# Tuning a nanobody against an ArsR-type domain

Our target is an ArsR-type helix-turn-helix domain protein from Spirochaetota.

Target sequence: MDTTELELARNRAKVFKAMAHPSRMHIIGLLRDGPRNVGELTATIGSDISTVSKHLGILKKSGIVSAEQRGKSVYYELYCSCIPEFVRCVDEVIAHNICPVRPARRN

The binder is a nanobody, numbered here sequentially along its chain.

Starting sequence: QVQLQESGGGLVQPGGSLRLSCAASGSISDFSAVGWYRQPPGKQREWVATINNKDSTGYADSVKGRFAISRDNAKNTVYLQMNDLKPEDTAVYYCNAPSIAGSSWGQGTQVTVSS

Predicted structure:
């Protein structure tokens, strides 16, 4: 029972670790509206292709993105639509920390 | 919400040229990048070219050397100059700004290259 719970927590942590990088969060955001070619992602970000491909590999290995061959090009997409919803939850935490809770009371 | 509107499509012979325009309803400097995409008949939409807010550009291999993307911030417009057009360039062309905040696809502009 406890060993199973620790194993689940470890697997969950691996997914969060794959997202825990500014460049990878940026890529996730760019993929919100559908599949993107690696050349497009590279041009948008302005980094070199090897750096973008490394981040895509980390996201793919963790199951966050999948790759699809379209002719001679490879397109990446989010595995499921739940990823953008999770990011929206994170944004609510960020907004709360930047703009502290404004209680109903007044000065 | 900023909208992007495509124009400049038409019928052209092989080897011809067209310039597509992508006009923004708001300031184009609000986008980190703007891209051109195309959907050939019966195929999936594919990436064509991108220009970012630092004028870095990228092109799909199929159009490299023939197409040029540029922008004019004063006119809030991104252009796609298409030279040496081929029948396989026939598609509906779209512009779009991939952004963390999201965007939507417009109606597109038809480009037809026929012999």
């Amino acid at each position: 029972m406890d060993t199973t719970e620790l194993e689940l927590a470890r697997n969950r942590a691996k997914v969060f670790k794959a997202m825990a990088h500014p460049s990878r969060m940026h890529i996730i955001g760019l993929l919100r509206d559908g599949p993107r070619n690696v050349g497009e992602l590279t041009a948008t970000i302005g980094s070199d292709i090897s750096t973008v491909s490394k981040h895509l590999g980390i996201l793919k290995k963790s199951g966050i993105v999948s790759a699809e061959q379209r002719g001679k090009s490879v397109y990446y997409e989010l595995y499921c639509s739940c990823i953008p919803e999770f990011v929206r939850c994170v944004d609510e935490v960020i907004a709360h920390n930047i703009c502290p809770v404004r209680p109903a009371r007044r000065n | 919400q900023v909208q992007l509107q495509e124009s400049g499509g038409g019928l052209v012979q092989p080897g011809g040229s067209l310039r597509l325009s992508c006009a923004a309803s708001g300031s184009i400097s609000d986008f980190s990048a703007v891209g051109w995409y195309r959907q050939p008949p019966g195929k999936q939409r594919e990436w064509v070219a991108t220009i970012n807010n630092k004028d870095s550009t990228g092109y799909a291999d199929s159009v490299k050397g023939r197409f040029a993307i540029s922008r004019d911030n004063a006119k809030n417009t991104v252009y796609l100059q298409m030279n040496d057009l081929k029948p396989e360039d026939t598609a509906v062309y779209y512009c779009n700004a991939p952004s963390i905040a999201g965007s939507s696809w417009g109606q597109g502009t038809q480009v037809t290259v026929s012999s």

The site spans two helical stretches of the target and the loop between them. At the outset, the nanobody's framework Trp47 lies against target Asn37, Gly39 and Glu40, and its Tyr37 hydrogen-bonds to Glu40. Its CDR1 meets Thr44, CDR2 meets Ala43, and CDR3 reaches Gly29 and Arg32.

Every structure and outcome we will see is computed from a model of the interface, not measured. Each step starts from the best design so far, which we call the reference.

## 1. Positions 98, 99 and 102

We begin in CDR3, with glycine in place of Pro98, proline in place of Ser99 and serine in place of Gly102. The combination is predicted to weaken binding. Pro99 gains packing against target Leu30, but Gly98 loses the light contacts proline made, and Ser102 only grazes target Asp33. Relocating a rigid proline may reshape the loop unhelpfully. We keep the starting design.

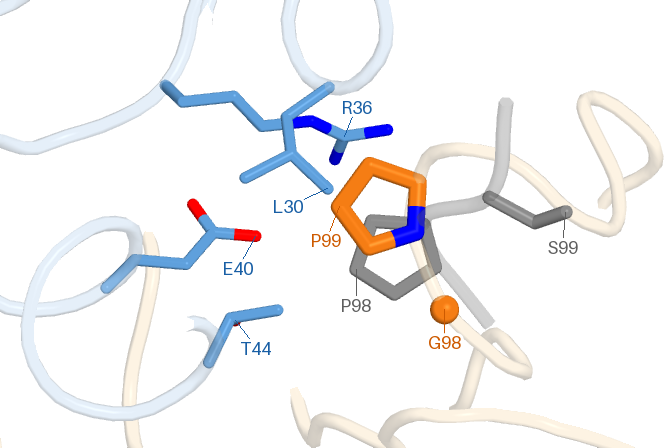
Binder Gly98 and Pro99 with target Leu30, Arg36, Glu40 and Thr44, showing old side chains in gray, new in orange and the target in blue. The close-ups each come from a single predicted structure, whose polar contacts are dashed; the text counts only contacts that most of the models share.

## 2. Positions 50, 98 and 99

Leucine in place of Thr50, serine in place of Pro98 and threonine in place of Ser99 are together predicted to weaken binding. CDR2's Thr50 rested on target Ala43, while the CDR3 pair touched the target lightly. The variant has no reliable placement, so we cannot read new contacts or assign blame, and we drop it.

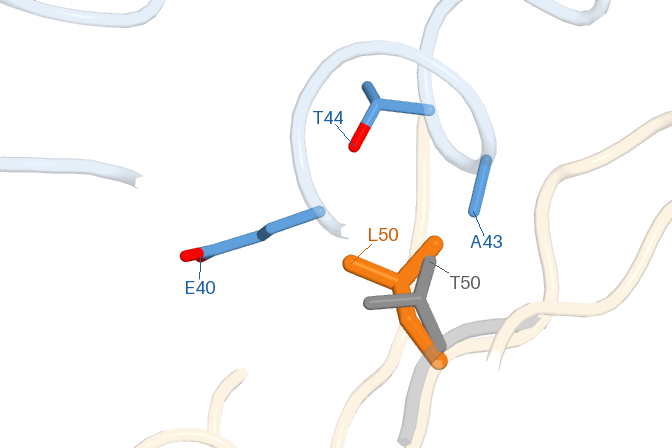
Leucine in place of binder Thr50, with target Glu40, Ala43 and Thr44.

## 3. Position 98

Now try alanine in place of Pro98 alone. This is predicted to strengthen binding. Alanine merely brushes target Arg36, but hydrogen bonds appear elsewhere: binder Asn52 to the backbone of Thr44, Asn96 to Arg36, and Ser103 to Asp33. Removing the proline ring may let the nanobody settle better, a benefit that accompanying mutations could have masked earlier. This becomes the reference.

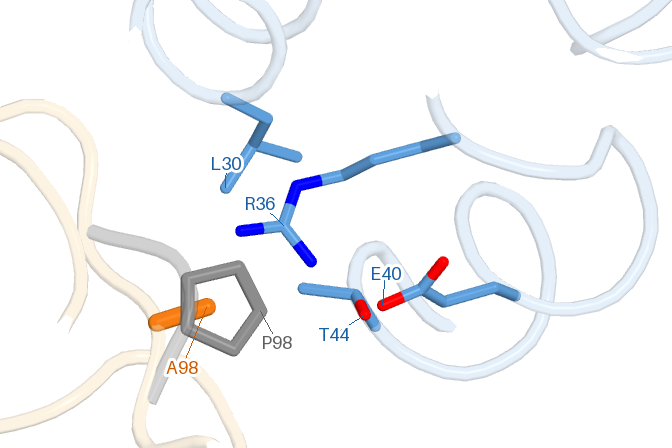
Alanine in place of binder Pro98, with target Leu30, Arg36, Glu40 and Thr44.

## 4. Position 50

With aspartate in place of Thr50, binding is predicted to weaken sharply. Threonine packed against target Ala43, whereas the variant finds no convincing pose. A plausible reason is that a carboxylate sits poorly beside a methyl group and near the target's acidic Glu40. Thr50 stays.

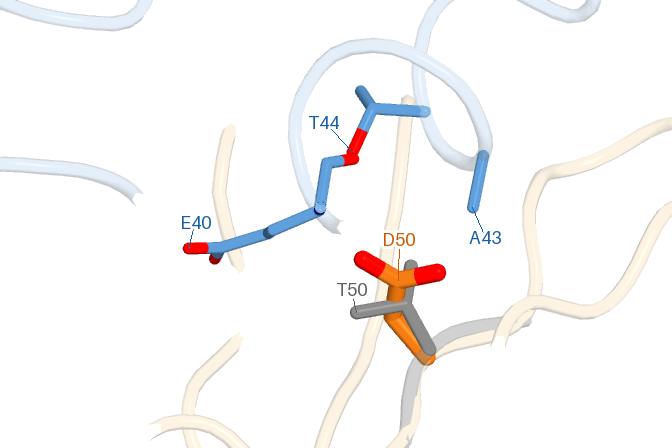
Aspartate in place of binder Thr50, overlaid on the earlier pose, with target Glu40, Ala43 and Thr44.

## 5. Position 101

Arginine in place of Ala101 leaves predicted binding essentially unchanged. Both residues only skim target Arg32, which suggests that this CDR3 side chain lies at the edge of the interface. The reference stands.

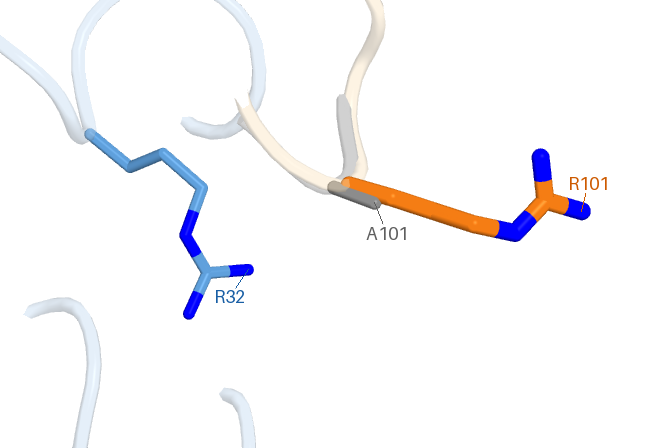
Arginine in place of binder Ala101, with target Arg32.

## 6. Positions 52, 102 and 103

Next come aspartate in place of Asn52, alanine in place of Gly102 and glycine in place of Ser103. Binding is predicted to weaken greatly, and no dependable pose emerges. CDR2's Asn52 hydrogen-bonded to the target backbone at Ala43 and Thr44, and Ser103 to target Asp33. Aspartate lacks asparagine's donor group and glycine lacks serine's hydroxyl, so either could matter. We discard the set.

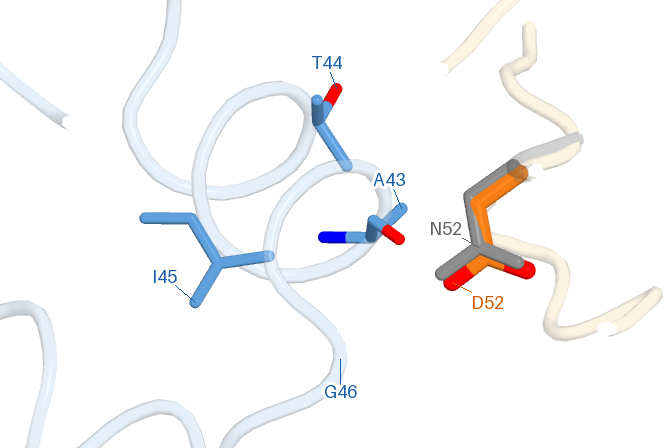
Aspartate in place of binder Asn52, overlaid on the earlier pose, with target Ala43 through Gly46.

## 7. Positions 32, 100 and 101

Arginine in place of Ser32, glutamine in place of Ile100 and proline in place of Ala101 are jointly predicted to weaken binding. In CDR1, the new arginine hydrogen-bonds to target His26, which serine only grazed. But Gln100 gives up isoleucine's packing on His26 and Gly29, and Pro101 stays peripheral. Binder Tyr37 and Asn96 also lose their bonds to target Arg36, as does the Ser103 backbone to Asp33. The losses appear to outweigh the gain, and the reference holds.

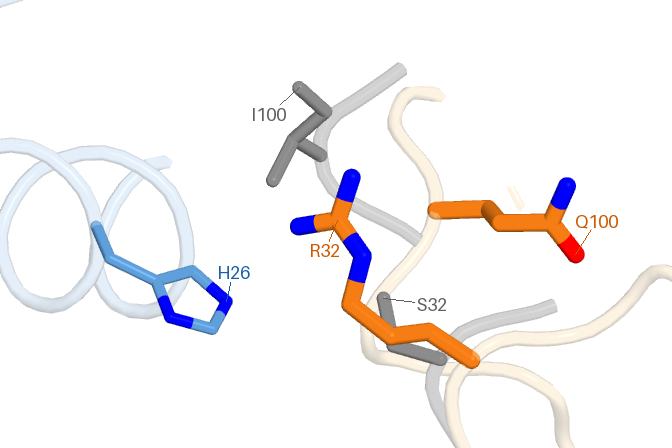
Arginine and glutamine in place of binder Ser32 and Ile100, with target His26 and the old binder overlaid on the new pose.

## 8. Positions 56, 98 and 100

Consider glycine in place of Ser56, leucine in place of Ala98 and proline in place of Ile100. The trio is predicted to strengthen binding. Leu98 packs against target Leu30 and Arg36, where alanine hardly reached. Pro100 covers Gly29 and Leu30, where isoleucine covered His26 and Gly29. CDR2's Gly56 makes no lasting contact. Binder Ser103 trades its side-chain bond to Asp33 for a bond to Arg36, and Asn52 loses its bond to Thr44. Better nonpolar coverage of Leu30 is a likely explanation, though no mutation is isolated. All three carry forward.

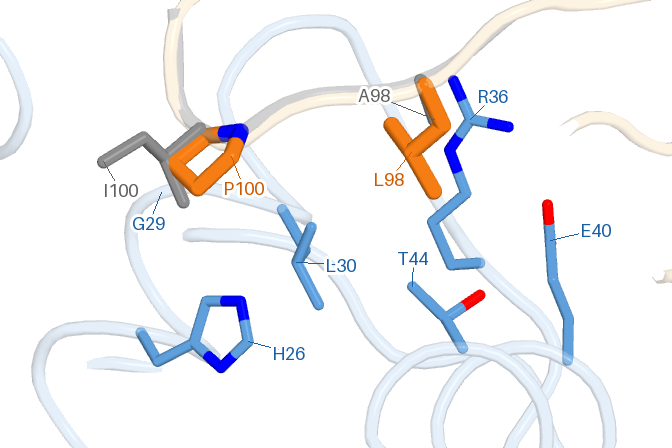
Leucine and proline in place of binder Ala98 and Ile100, with target His26, Gly29, Leu30, Arg36, Glu40 and Thr44.

## 9. Positions 52, 57 and 96

A large weakening of binding is predicted for valine in place of Asn52, serine in place of Thr57 and histidine in place of Asn96. The variant cannot be placed with confidence. Thr57 was marginal, but Asn52 bonded to the target's Ala43 backbone and Asn96 to Arg36. Valine's side chain cannot hydrogen-bond, and histidine has a different shape, so either may be responsible. We keep the reference.

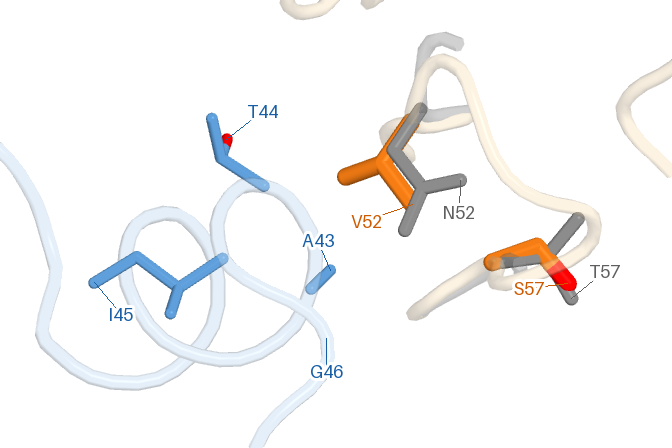
Valine and serine in place of binder Asn52 and Thr57, overlaid on the earlier pose, with target Ala43 through Gly46.

## 10. Positions 28, 32 and 101

Here we have leucine in place of Ile28, aspartate in place of Ser32 and arginine in place of Ala101. Together they are predicted to strengthen binding. Asp32 hydrogen-bonds to target His26, a natural partner for a carboxylate, where serine made only glancing contact. Position 28 remains off the interface, and Arg101, neutral on its own earlier, still just skims target Arg32. Aspartate is therefore the likeliest contributor, though untested alone. This is the new reference.

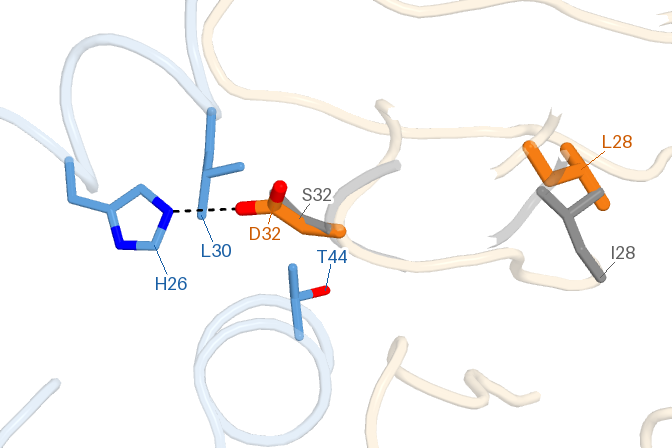
Leucine and aspartate in place of binder Ile28 and Ser32, with target His26, Leu30 and Thr44.

## 11. Position 96

Tryptophan in place of Asn96 is predicted to weaken binding severely. The ring packs against target Glu40, but asparagine's hydrogen bond to Arg36 is gone, and a regained bond from binder Ser103 to Asp33 does not compensate. Bulk seems a poor substitute for a polar partner between these charged residues. Asn96 stays.

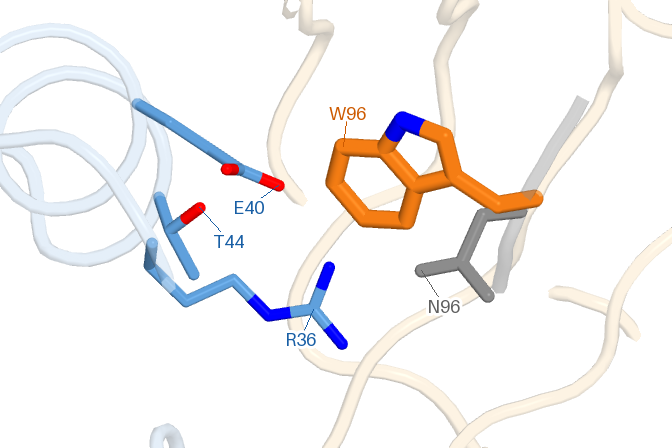
Tryptophan in place of binder Asn96, with target Arg36, Glu40 and Thr44.

## 12. Positions 50, 58 and 101

With isoleucine in place of Thr50, serine in place of Gly58 and leucine in place of Arg101, binding is predicted to weaken. Position 50 shifts its packing from target Ala43 to Glu40, and binder Asn52 no longer packs on Thr44. Ser58 makes only faint contact. Hydrogen bonds appear from the Leu101 backbone to target Arg32 and from Ser103 to Asp33, but the larger residue at 50 may unseat CDR2. We pass on this variant.

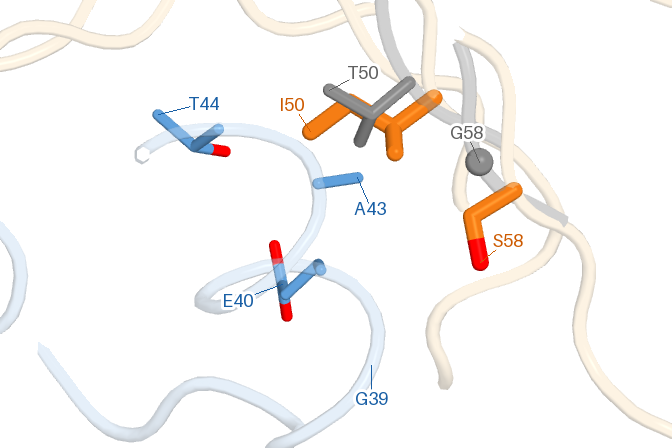
Isoleucine and serine in place of binder Thr50 and Gly58, with target Gly39, Glu40, Ala43 and Thr44.

## 13. Position 96

Glutamine in place of Asn96 makes no appreciable difference to predicted binding. The longer amide preserves the hydrogen bond to target Arg36, and binder Ser103 regains its side-chain bond to Asp33. Set beside tryptophan, this suggests that the bond to Arg36 matters more than exact length. The reference keeps asparagine.

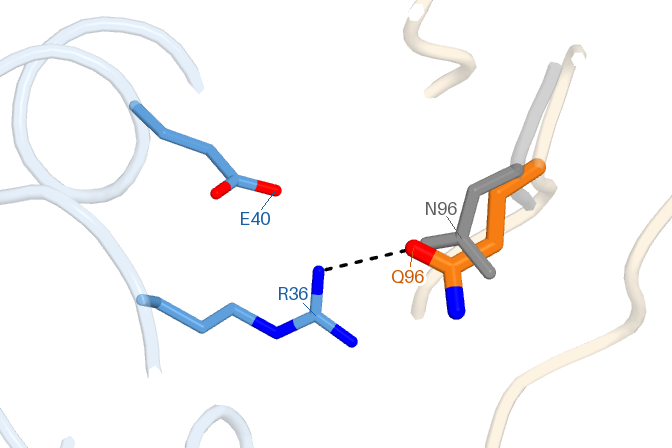
Glutamine in place of binder Asn96, with target Arg36 and Glu40.

## 14. Positions 96, 99 and 103

Now take aspartate in place of Asn96, alanine in place of Ser99 and alanine in place of Ser103. These are predicted to weaken binding substantially. Asp96 loses the bond to target Arg36, despite their opposite charges, perhaps because Glu40 repels it. Ala103 loses the backbone bond to Asp33, which Ala99 only brushes. Binder Asp32 also lets go of His26, and Pro100 of His26 and Gly29. The disruption is too broad to pin on one mutation, and none is kept.

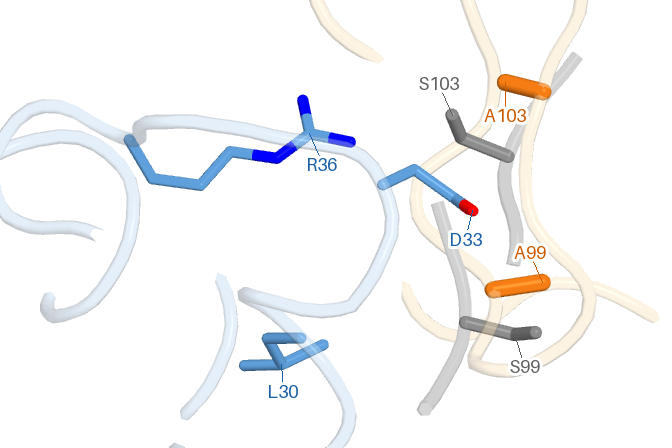
Alanines in place of binder Ser99 and Ser103, with target Leu30, Asp33 and Arg36.

## 15. Positions 52, 100 and 102

Leucine in place of Asn52, tyrosine in place of Pro100 and phenylalanine in place of Gly102 are predicted to weaken binding drastically. No trustworthy pose remains. Pro100 lay against target His26, Gly29 and Leu30, and Gly102 near Arg32 and Asp33. Aromatic rings might crowd that surface, but losing Asn52's bond to Ala43 could also explain the result. The reference is unchanged.

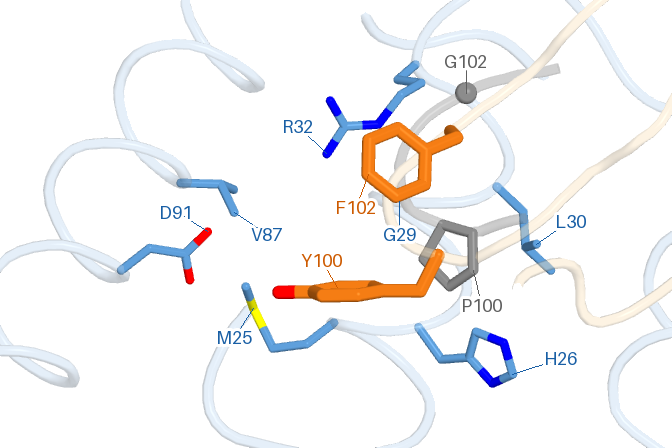
Tyrosine and phenylalanine in place of binder Pro100 and Gly102, with target residues including His26, Gly29, Leu30 and Arg32.

## 16. Position 33

For glycine in place of Ala33, predicted binding stays about level. Alanine's methyl group packed on target Thr44, which glycine scarcely reaches, so this CDR1 contact appears to contribute little. We retain alanine.

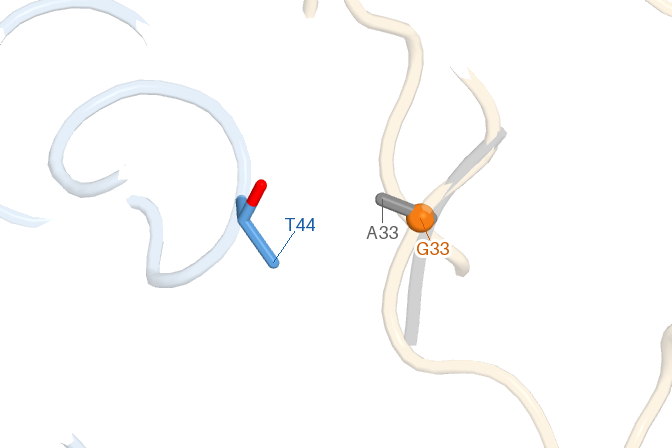
Glycine in place of binder Ala33, with target Thr44.

## 17. Positions 52, 98 and 99

Leucine in place of Asn52 returns, alongside glutamate in place of Leu98 and tyrosine in place of Ser99. Binding is predicted to weaken markedly, with no credible placement. Glutamate puts a charge where leucine covered target Leu30 and Arg36, tyrosine adds bulk near Gly29, and the amide that bonded to Ala43 is gone. Any of these could be costly, and we keep none.

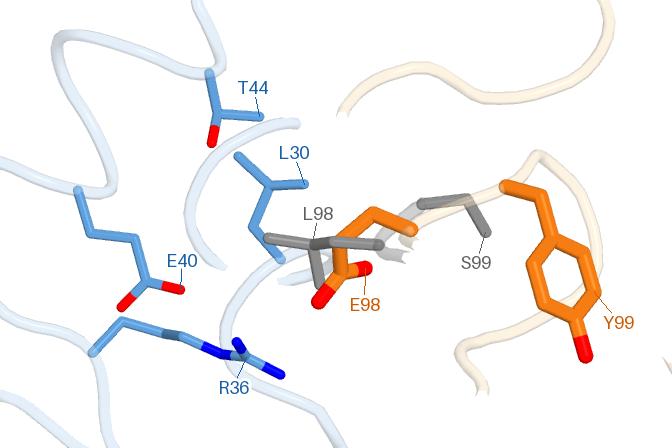
Glutamate and tyrosine in place of binder Leu98 and Ser99, overlaid on the earlier pose, with target Leu30, Arg36, Glu40 and Thr44.

## 18. Positions 32, 52 and 101

Glutamate in place of Asp32, phenylalanine in place of Asn52 and phenylalanine in place of Arg101 are predicted to weaken binding by a wide margin. The pose is too uncertain to show whether glutamate still reaches target His26. Arg101 was peripheral, while Asn52 held the target's Ala43 and Thr44. Every variant lacking Asn52 has lost its pose, which implicates that residue, although it never changes alone. The reference stands.

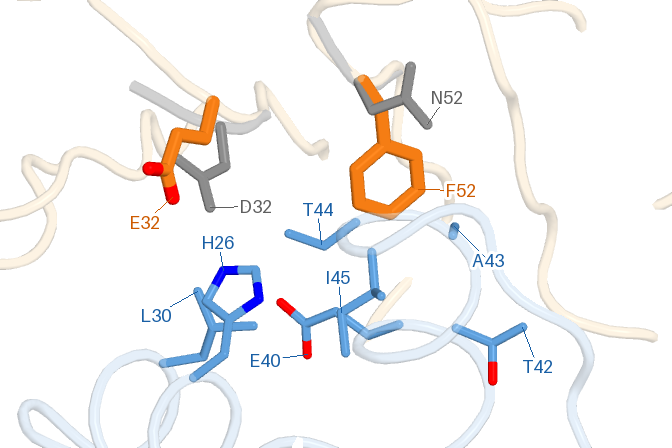
Glutamate and phenylalanine in place of binder Asp32 and Asn52, overlaid on the earlier pose, with target residues including His26, Ala43 and Thr44.

## What this target wants

The best design comes from step 10 and carries Leu28, Asp32, Gly56, Leu98, Pro100 and Arg101. It is predicted to bind far more strongly than the start, with a confidently modelled interface.

Final sequence: QVQLQESGGGLVQPGGSLRLSCAASGSLSDFDAVGWYRQPPGKQREWVATINNKDGTGYADSVKGRFAISRDNAKNTVYLQMNDLKPEDTAVYYCNALSPRGSSWGQGTQVTVSS

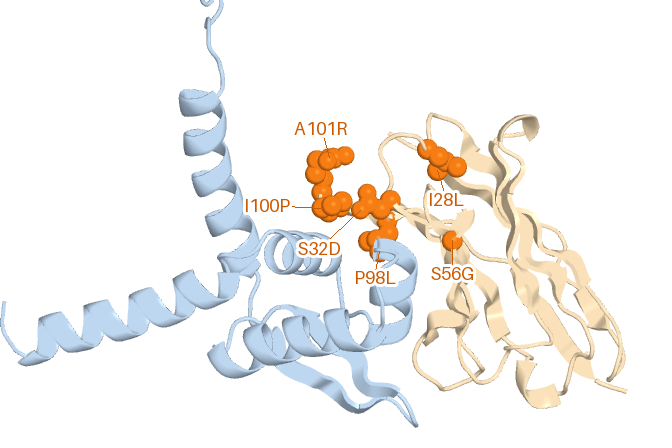
The final complex, with the target pale blue, the binder pale orange and side chains that differ from the start as orange spheres.

The predictions favor a nonpolar patch, binder Leu98 and Pro100, over the target's His26, Gly29 and Leu30. Around it they favor well-placed polar groups: Asp32 facing His26, asparagine or glutamine at 96 facing Arg36, Asn52 at the Ala43 backbone, and the Ser103 backbone at Asp33. Against target Ala43 they prefer the small Thr50.

The framework, never mutated here, supplies the rest. Its Tyr37 bonds to target Arg36 and Glu40, Gln44 rests on Arg70, and Trp47 covers Asn37, Gly39 and Glu40 while its backbone bonds to Tyr75.

Binder position 33 tolerates glycine, and 101 takes alanine or arginine. The clearest things to avoid are aspartate at 50 and tryptophan at 96. With less certainty, because those mutations came in groups, the predictions also discourage enlarging Thr50, replacing Asn52, or putting polar or bulky side chains into the patch at 98 and 100.